Client: How does a small helical binder grip a site that puts charged glutamates right beside greasy leucines? That is the problem on this Rieske domain-containing protein from Pseudomonadales.

The target sequence: MFVPLERLLNLEEGYRQRFLIKGLPIVLMVIEGKHILFEDRCPHQGASLFQGALTSDSIRCPRHGFEFDVHTGKAVNANCPELKLLNPAYERDRIGIDL

The starting minibinder: NAKERREAVVKKAERMARVLENNLMAVVKGSKGEGIREILKRVVKKRRKNFERFLEEAEKAGIKVDKEELRKMYEKRIKEILKVLEKLIKKQ

A model of the two together, with the target as the first chain:
Amino acid sequence: MFVPLERLLNLEEGYRQRFLIKGLPIVLMVIEGKHILFEDRCPHQGASLFQGALTSDSIRCPRHGFEFDVHTGKAVNANCPELKLLNPAYERDRIGIDL
Amino acid sequence: NAKERREAVVKKAERMARVLENNLMAVVKGSKGEGIREILKRVVKKRRKNFERFLEEAEKAGIKVDKEELRKMYEKRIKEILKVLEKLIKKQ
């Protein structure tokens, strides 16, 4: 089932928005025109990454400073489980997810 | 310093084109539906307006750039990416 998140027209560079879909917190970002979607739970202790500082292609968890590459999910400055990346889906003029 | 500001405007203009190309490619690769061409047209139309606004902001800031050259670059890259995407759509 396709769950729409955002209109494609609104996905400009620097876009960042948080969504709660059936209890699952999700962040959608646009970096260099690429659509990045991940579960908004830091793998370390579950903190939200939405307010995290973005440096180059890494987002920094505000709680303990773990950084994750948003394209691969890999932690870049710690030995930590990966960020859970989600695959975007597209229908009509919307980006979303298939549940 | 004026030279650096002009170079920054040119680099941003080129990045805006690359960002649009990446965005359109992601849409085509992720989509398997009818109406994809209409979606591309709407996105391109909005991004053309954004590019003109960007050029106007640079002018208001007193930064001297060849706006017509930048417009030509932007339109050329749009035409080129749309040709590539049309081939991808036809293979679907």
């Amino acid at each position: 089932m396709f769950v729409p998140l955002e209109r494609l027209l609104n996905l400009e560079e620097g876009y960042r928005q948080r969504f709660l879909i059936k209890g699952l917190p999700i962040v959608l970002m646009v970096i260099e025109g690429k659509h990045i979607l991940f579960e908004d739970r830091c793998p370390h202790q579950g903190a939200s990454l939405f307010q995290g500082a973005l440096t180059s292609d890494s987002i920094r968890c505000p709680r303990h400073g773990f950084e994750f590459d948003v394209h691969t999910g890999k932690a870049v400055n710690a030995n930590c489980p990966e960020l859970k990346l989600l695959n975007p889906a597209y229908e009509r003029d919307r980006i979303g997810i298939d549940l | 310093n004026a030279k650096e500001r002009r170079e920054a405007v040119v680099k941003k203009a080129e990045r805006m084109a690359r960002v649009l190309e990446n965005n359109l490619m992601a849409v085509v690769k992720g989509s398997k539906g009818e109406g994809i061409r209409e979606i591309l047209k709407r996105v391109v139309k909005k991004r053309r307006k954004n590019f003109e606004r960007f050029l106007e902001e640079a002018e208001k800031a007193g930064i001297k750039v060849d706006k017509e050259e930048l417009r030509k670059m932007y339109e050329k890259r749009i035409k080129e990416i749309l040709k590539v995407l049309e081939k991808l759509i036809k293979k679907q």

Consultant: The structures and every effect on binding are computed, not measured. The binder's first helix lies along the target's Glu13, Glu32, Gly33 and His35, while its second meets Leu9, Glu12 and Arg92.

Client: What happens with tyrosine in place of Ala26 and valine in place of Gly30, in the binder's first helix?

Consultant: Predicted affinity decreases sharply. Both small residues originally graze the target's Tyr90, and the variant has no reliable placement. Crowding is plausible, though neither mutation is isolated.

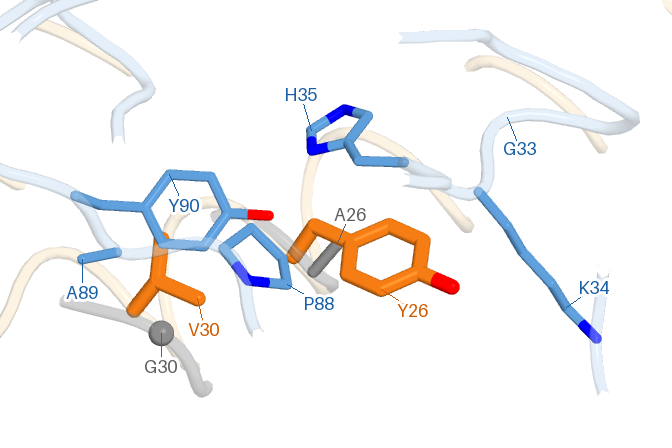
Tyrosine 26 and valine 30 overlaid on the earlier pose near target His35 and Tyr90, with old side chains gray, new ones orange and target residues blue. Each close-up shows one of several predicted models, with close polar atoms joined by dashes; only those that persist from model to model count as bonds in the text.

Client: And glutamate in place of Lys46, in the second helix?

Consultant: That is computed to be unfavorable. Lysine lies against the target's Leu9, hydrogen-bonds to its backbone and forms a salt bridge with Glu12. Glutamate probably repels Glu12, and no dependable pose emerges.

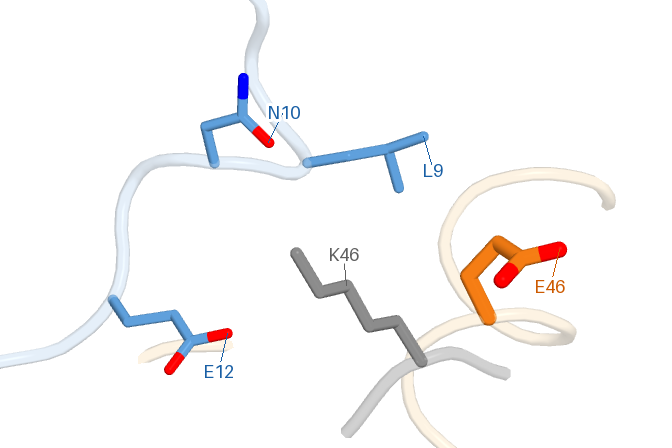
Glutamate in place of Lys46, near target Leu9 and Glu12.

Client: What about leucine in place of both Gly30 and Ile39, one in each helix?

Consultant: A much weaker binder is expected. Ile39 originally rests against the target's Arg92 and Asp93, but the variant's position is uncertain. Enlarging Gly30 may again cause crowding.

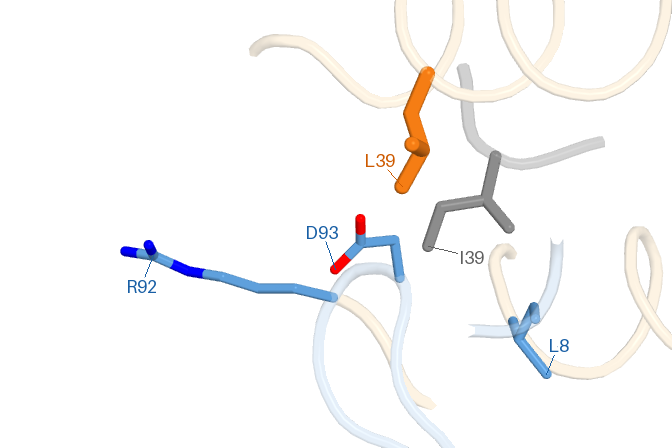
Leucine in place of Ile39, near target Arg92 and Asp93.

Client: Suppose the first helix takes glutamate in place of Arg18 and leucine in place of Val19?

Consultant: The pair is predicted to weaken binding. Arg18 pairs with the target's Glu32, while Val19 touches Glu13, Glu32 and Gly33. Charge repulsion could contribute, but there is no trustworthy pose to inspect.

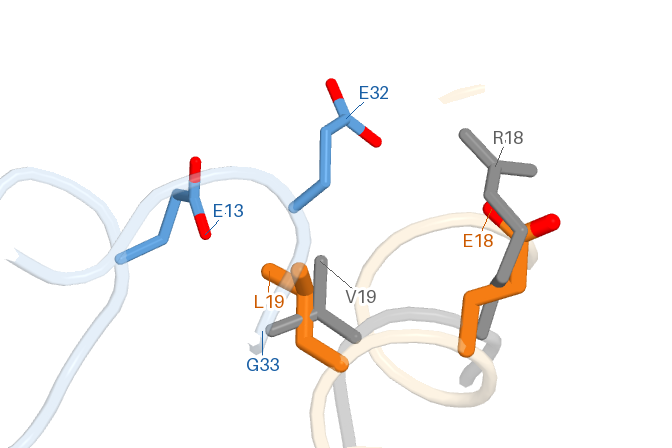
Glutamate 18 and leucine 19, near target Glu13, Glu32 and Gly33.

Client: How does histidine in place of Asn23 fare, in that same helix?

Consultant: Predicted affinity increases greatly, making this the best design so far. Histidine keeps asparagine's hydrogen bonds to the target's Gly33 and His35, adds one to the Leu8 backbone and touches Leu11. Its ring seems to suit a spot offering both polar partners and a greasy surface.

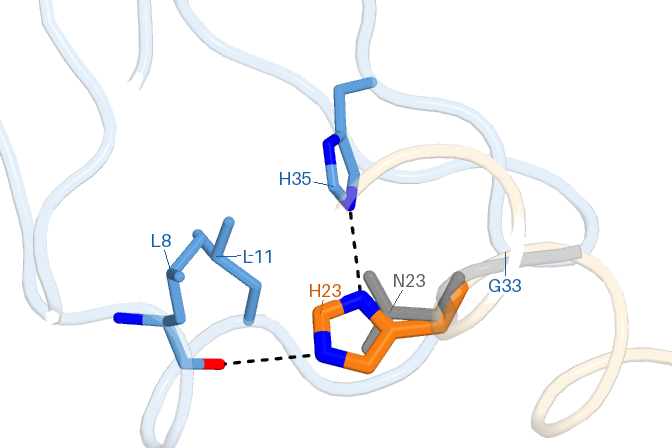
Histidine in place of Asn23, among target Leu8, Leu11, Gly33 and His35.

Client: With His23 carried forward, what of lysine in place of Arg18 and, in the second helix, tyrosine in place of Arg42?

Consultant: This round is computed to be strongly unfavorable. Tyrosine settles against the target's Leu9, which Arg42 only brushes, but lysine loses the Glu32 salt bridge. Positive charge alone may be insufficient at 18, though either mutation could be responsible.

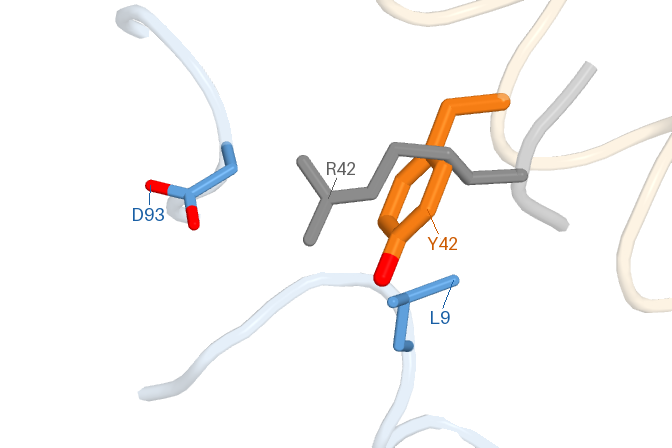
Tyrosine in place of Arg42, near target Leu9 and Asp93.

Client: And glutamate in place of Arg18 by itself?

Consultant: Predicted affinity decreases steeply. The salt bridge to the target's Glu32 gives way to no lasting contact, as like charges would suggest.

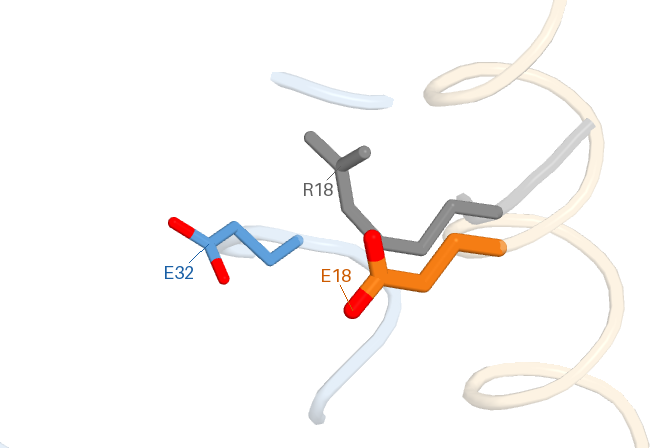
Glutamate in place of Arg18, near target Glu32.

Client: What does leucine in place of Lys46 do?

Consultant: It is predicted to weaken binding greatly. Leucine still touches the target's Leu9, but can neither hydrogen-bond to its backbone nor pair with Glu12. Greasy contact apparently cannot replace the charged tip.

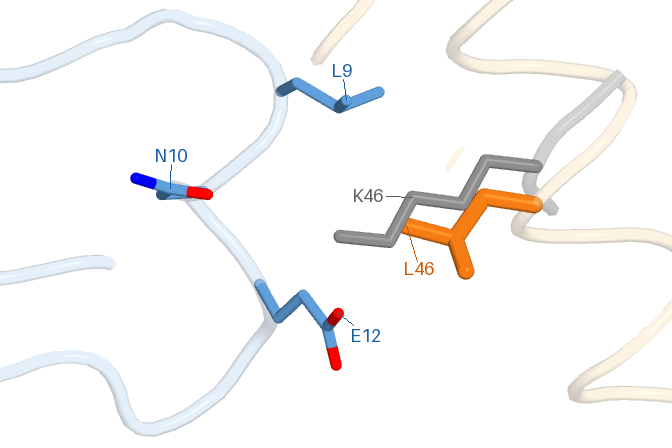
Leucine in place of Lys46, near target Leu9 and Glu12.

Client: Then arginine in place of Lys46?

Consultant: A weaker binder is expected, by a smaller margin. Arginine keeps the Leu9 contact and Glu12 salt bridge, but misses the backbone hydrogen bond, and the binder's His23 loses its bond to Leu8. The broader tip may fit less well.

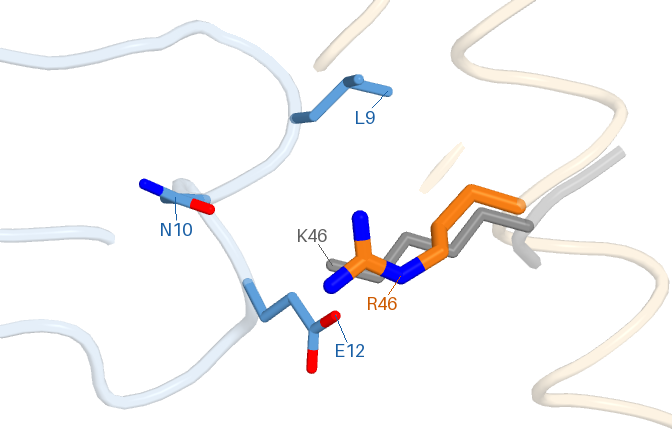
Arginine in place of Lys46, near target Leu9 and Glu12.

Client: How about glycine in place of Ala26 with leucine in place of Ile39?

Consultant: Predicted affinity decreases markedly. Glycine gives up alanine's contact with the target's His35 and may loosen the helix. Leucine trades Arg92 for Leu8 while keeping Asp93. Their effects cannot be separated.

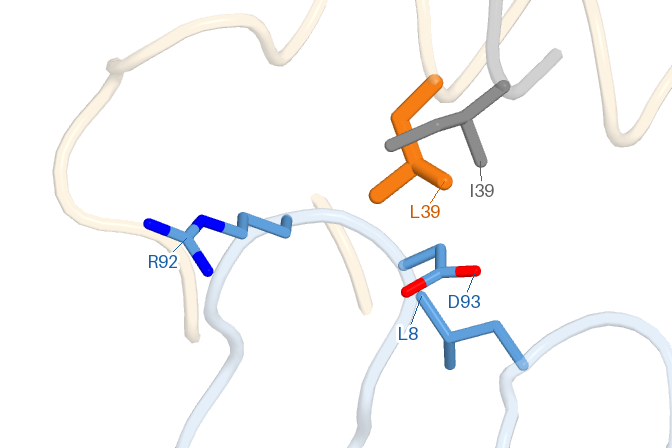
Leucine in place of Ile39, near target Leu8, Arg92 and Asp93.

Client: And leucine in place of Val27, with glutamate in place of Ser31 in the loop between the helices?

Consultant: Together they are computed to be highly unfavorable. Valine sits against the target's Leu8 and serine skims Tyr90. Both replacements are larger, but without a credible pose, crowding remains a guess.

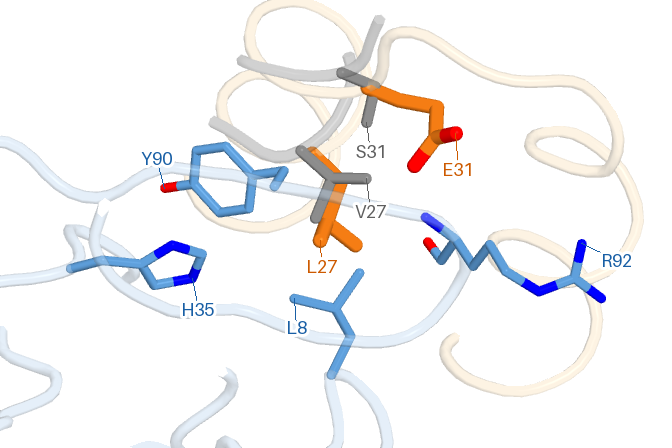
Leucine 27 and glutamate 31, near target Leu8 and Tyr90.

Client: What about methionine in place of Lys46?

Consultant: It is expected to be a far weaker binder. Methionine retains the Leu9 contact but loses both of lysine's polar interactions, and the binder's Asn50 also lets go of Glu12. A long, flexible chain seems inadequate without the charge.

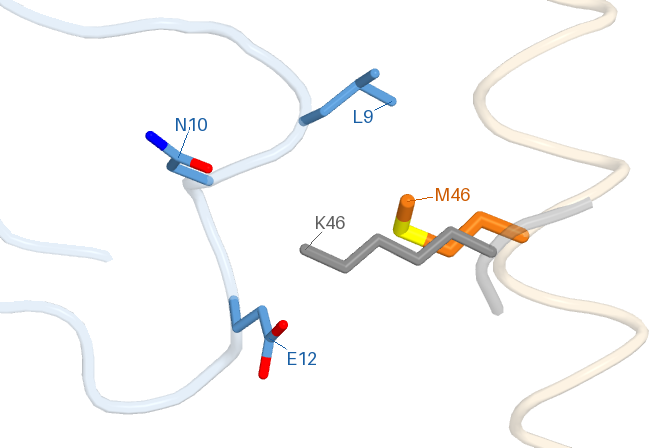
Methionine in place of Lys46, near target Leu9 and Glu12.

Client: A turn further along, what does arginine in place of Asn50 do?

Consultant: Predicted affinity decreases substantially. Asparagine hydrogen-bonds to the target's Glu12, whereas arginine hardly meets it despite the opposite charge. The longer side chain may be poorly placed to pair with it.

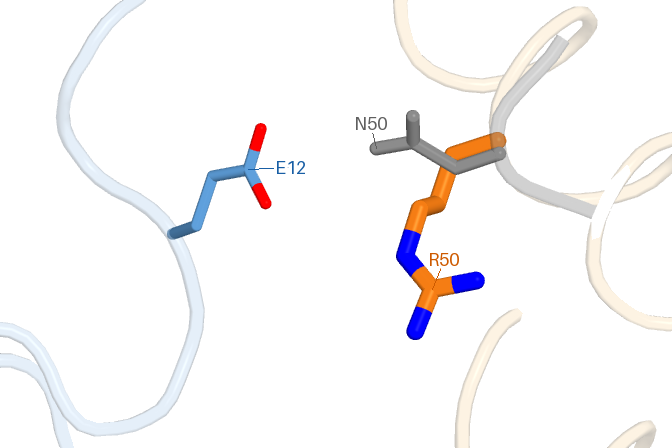
Arginine in place of Asn50, near target Glu12.

Client: And glutamine in place of Arg18?

Consultant: That is predicted to weaken binding considerably. Shorter and neutral, glutamine holds no persistent target contact. Since lysine also misses Glu32, arginine's reach and forked, charged tip probably both matter.

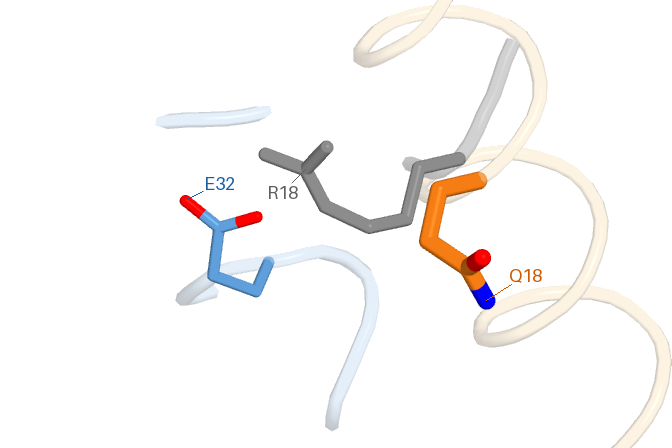
Glutamine in place of Arg18, near target Glu32.

Client: What of alanine in place of Ser31 and glutamine in place of Ile39?

Consultant: Predicted affinity increases, and this becomes the best design so far. Neither new residue keeps a regular target contact, so Ile39's hold on Arg92 and Asp93 is gone. The binder shifts: Arg18 lies closer along Glu32, Val19 reaches Glu12, and Asn22 moves its hydrogen bond from the Glu32 backbone to that of Gly33, while Arg15 loses a salt bridge to Glu13. The repositioning may explain the gain, but neither mutation can claim it alone.

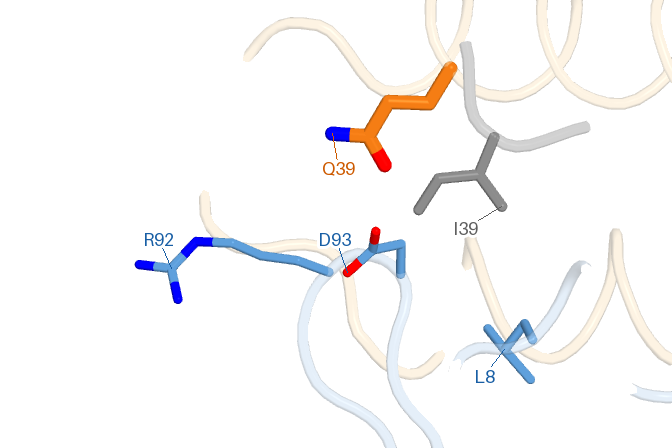
Glutamine in place of Ile39, near target Leu8, Arg92 and Asp93.

Client: Keeping those, what about lysine in place of Arg15 in the first helix and tyrosine in place of Arg47 in the second?

Consultant: A much weaker binder is expected. Lysine keeps contact with the target's Glu32 but loses Glu13. Tyrosine only skims Leu11, giving up arginine's Glu12 salt bridge and hydrogen bonds to the Leu8 and Leu11 backbones. The pose shifts too. Losing that network probably hurts, though the mutations come together.

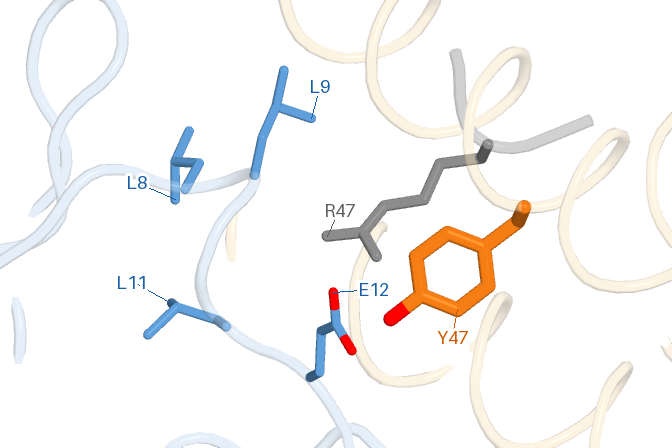
Tyrosine in place of Arg47, near target Leu8, Leu11 and Glu12.

Client: Which design comes out best overall?

Consultant: The one carrying His23, Ala31 and Gln39, predicted to bind far more strongly than the start, with a confidently modelled interface.

Its sequence: NAKERREAVVKKAERMARVLENHLMAVVKGAKGEGIREQLKRVVKKRRKNFERFLEEAEKAGIKVDKEELRKMYEKRIKEILKVLEKLIKKQ

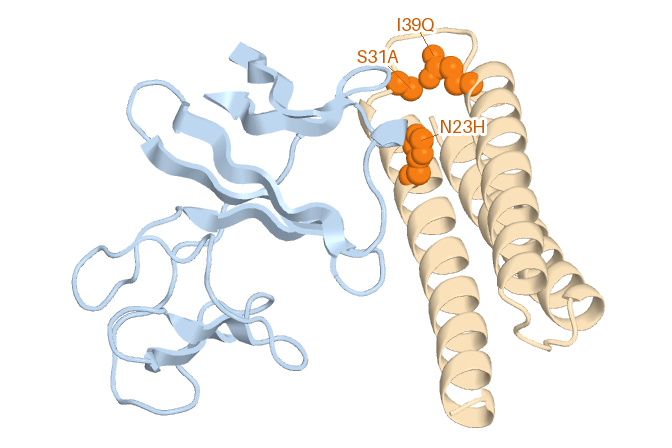
The final complex, with the target pale blue, the binder pale orange and side chains differing from the start as orange spheres.

Client: So what does this target want from a binder?

Consultant: The predictions favor well-placed positive charges facing its glutamates: Arg18 at Glu32, Arg47 at Glu12 and the nearby backbone, and, in the final pose, Lys32 at Glu91. They favor histidine at 23, which ends up against Leu8 and Leu9, with Val19 and Asn22 supporting the first helix's contact. Lysine outperforms every replacement tried at 46, although it retains only its Leu9 contact after the shift.

They disfavor acidic or neutral replacements at 18 and 46, and arginine in place of Asn50. On the weaker evidence of paired mutations, they favor keeping Ala26, Val27 and Gly30 rather than adding bulk near the target's Leu8 and Tyr90, and combining alanine at 31 with glutamine at 39.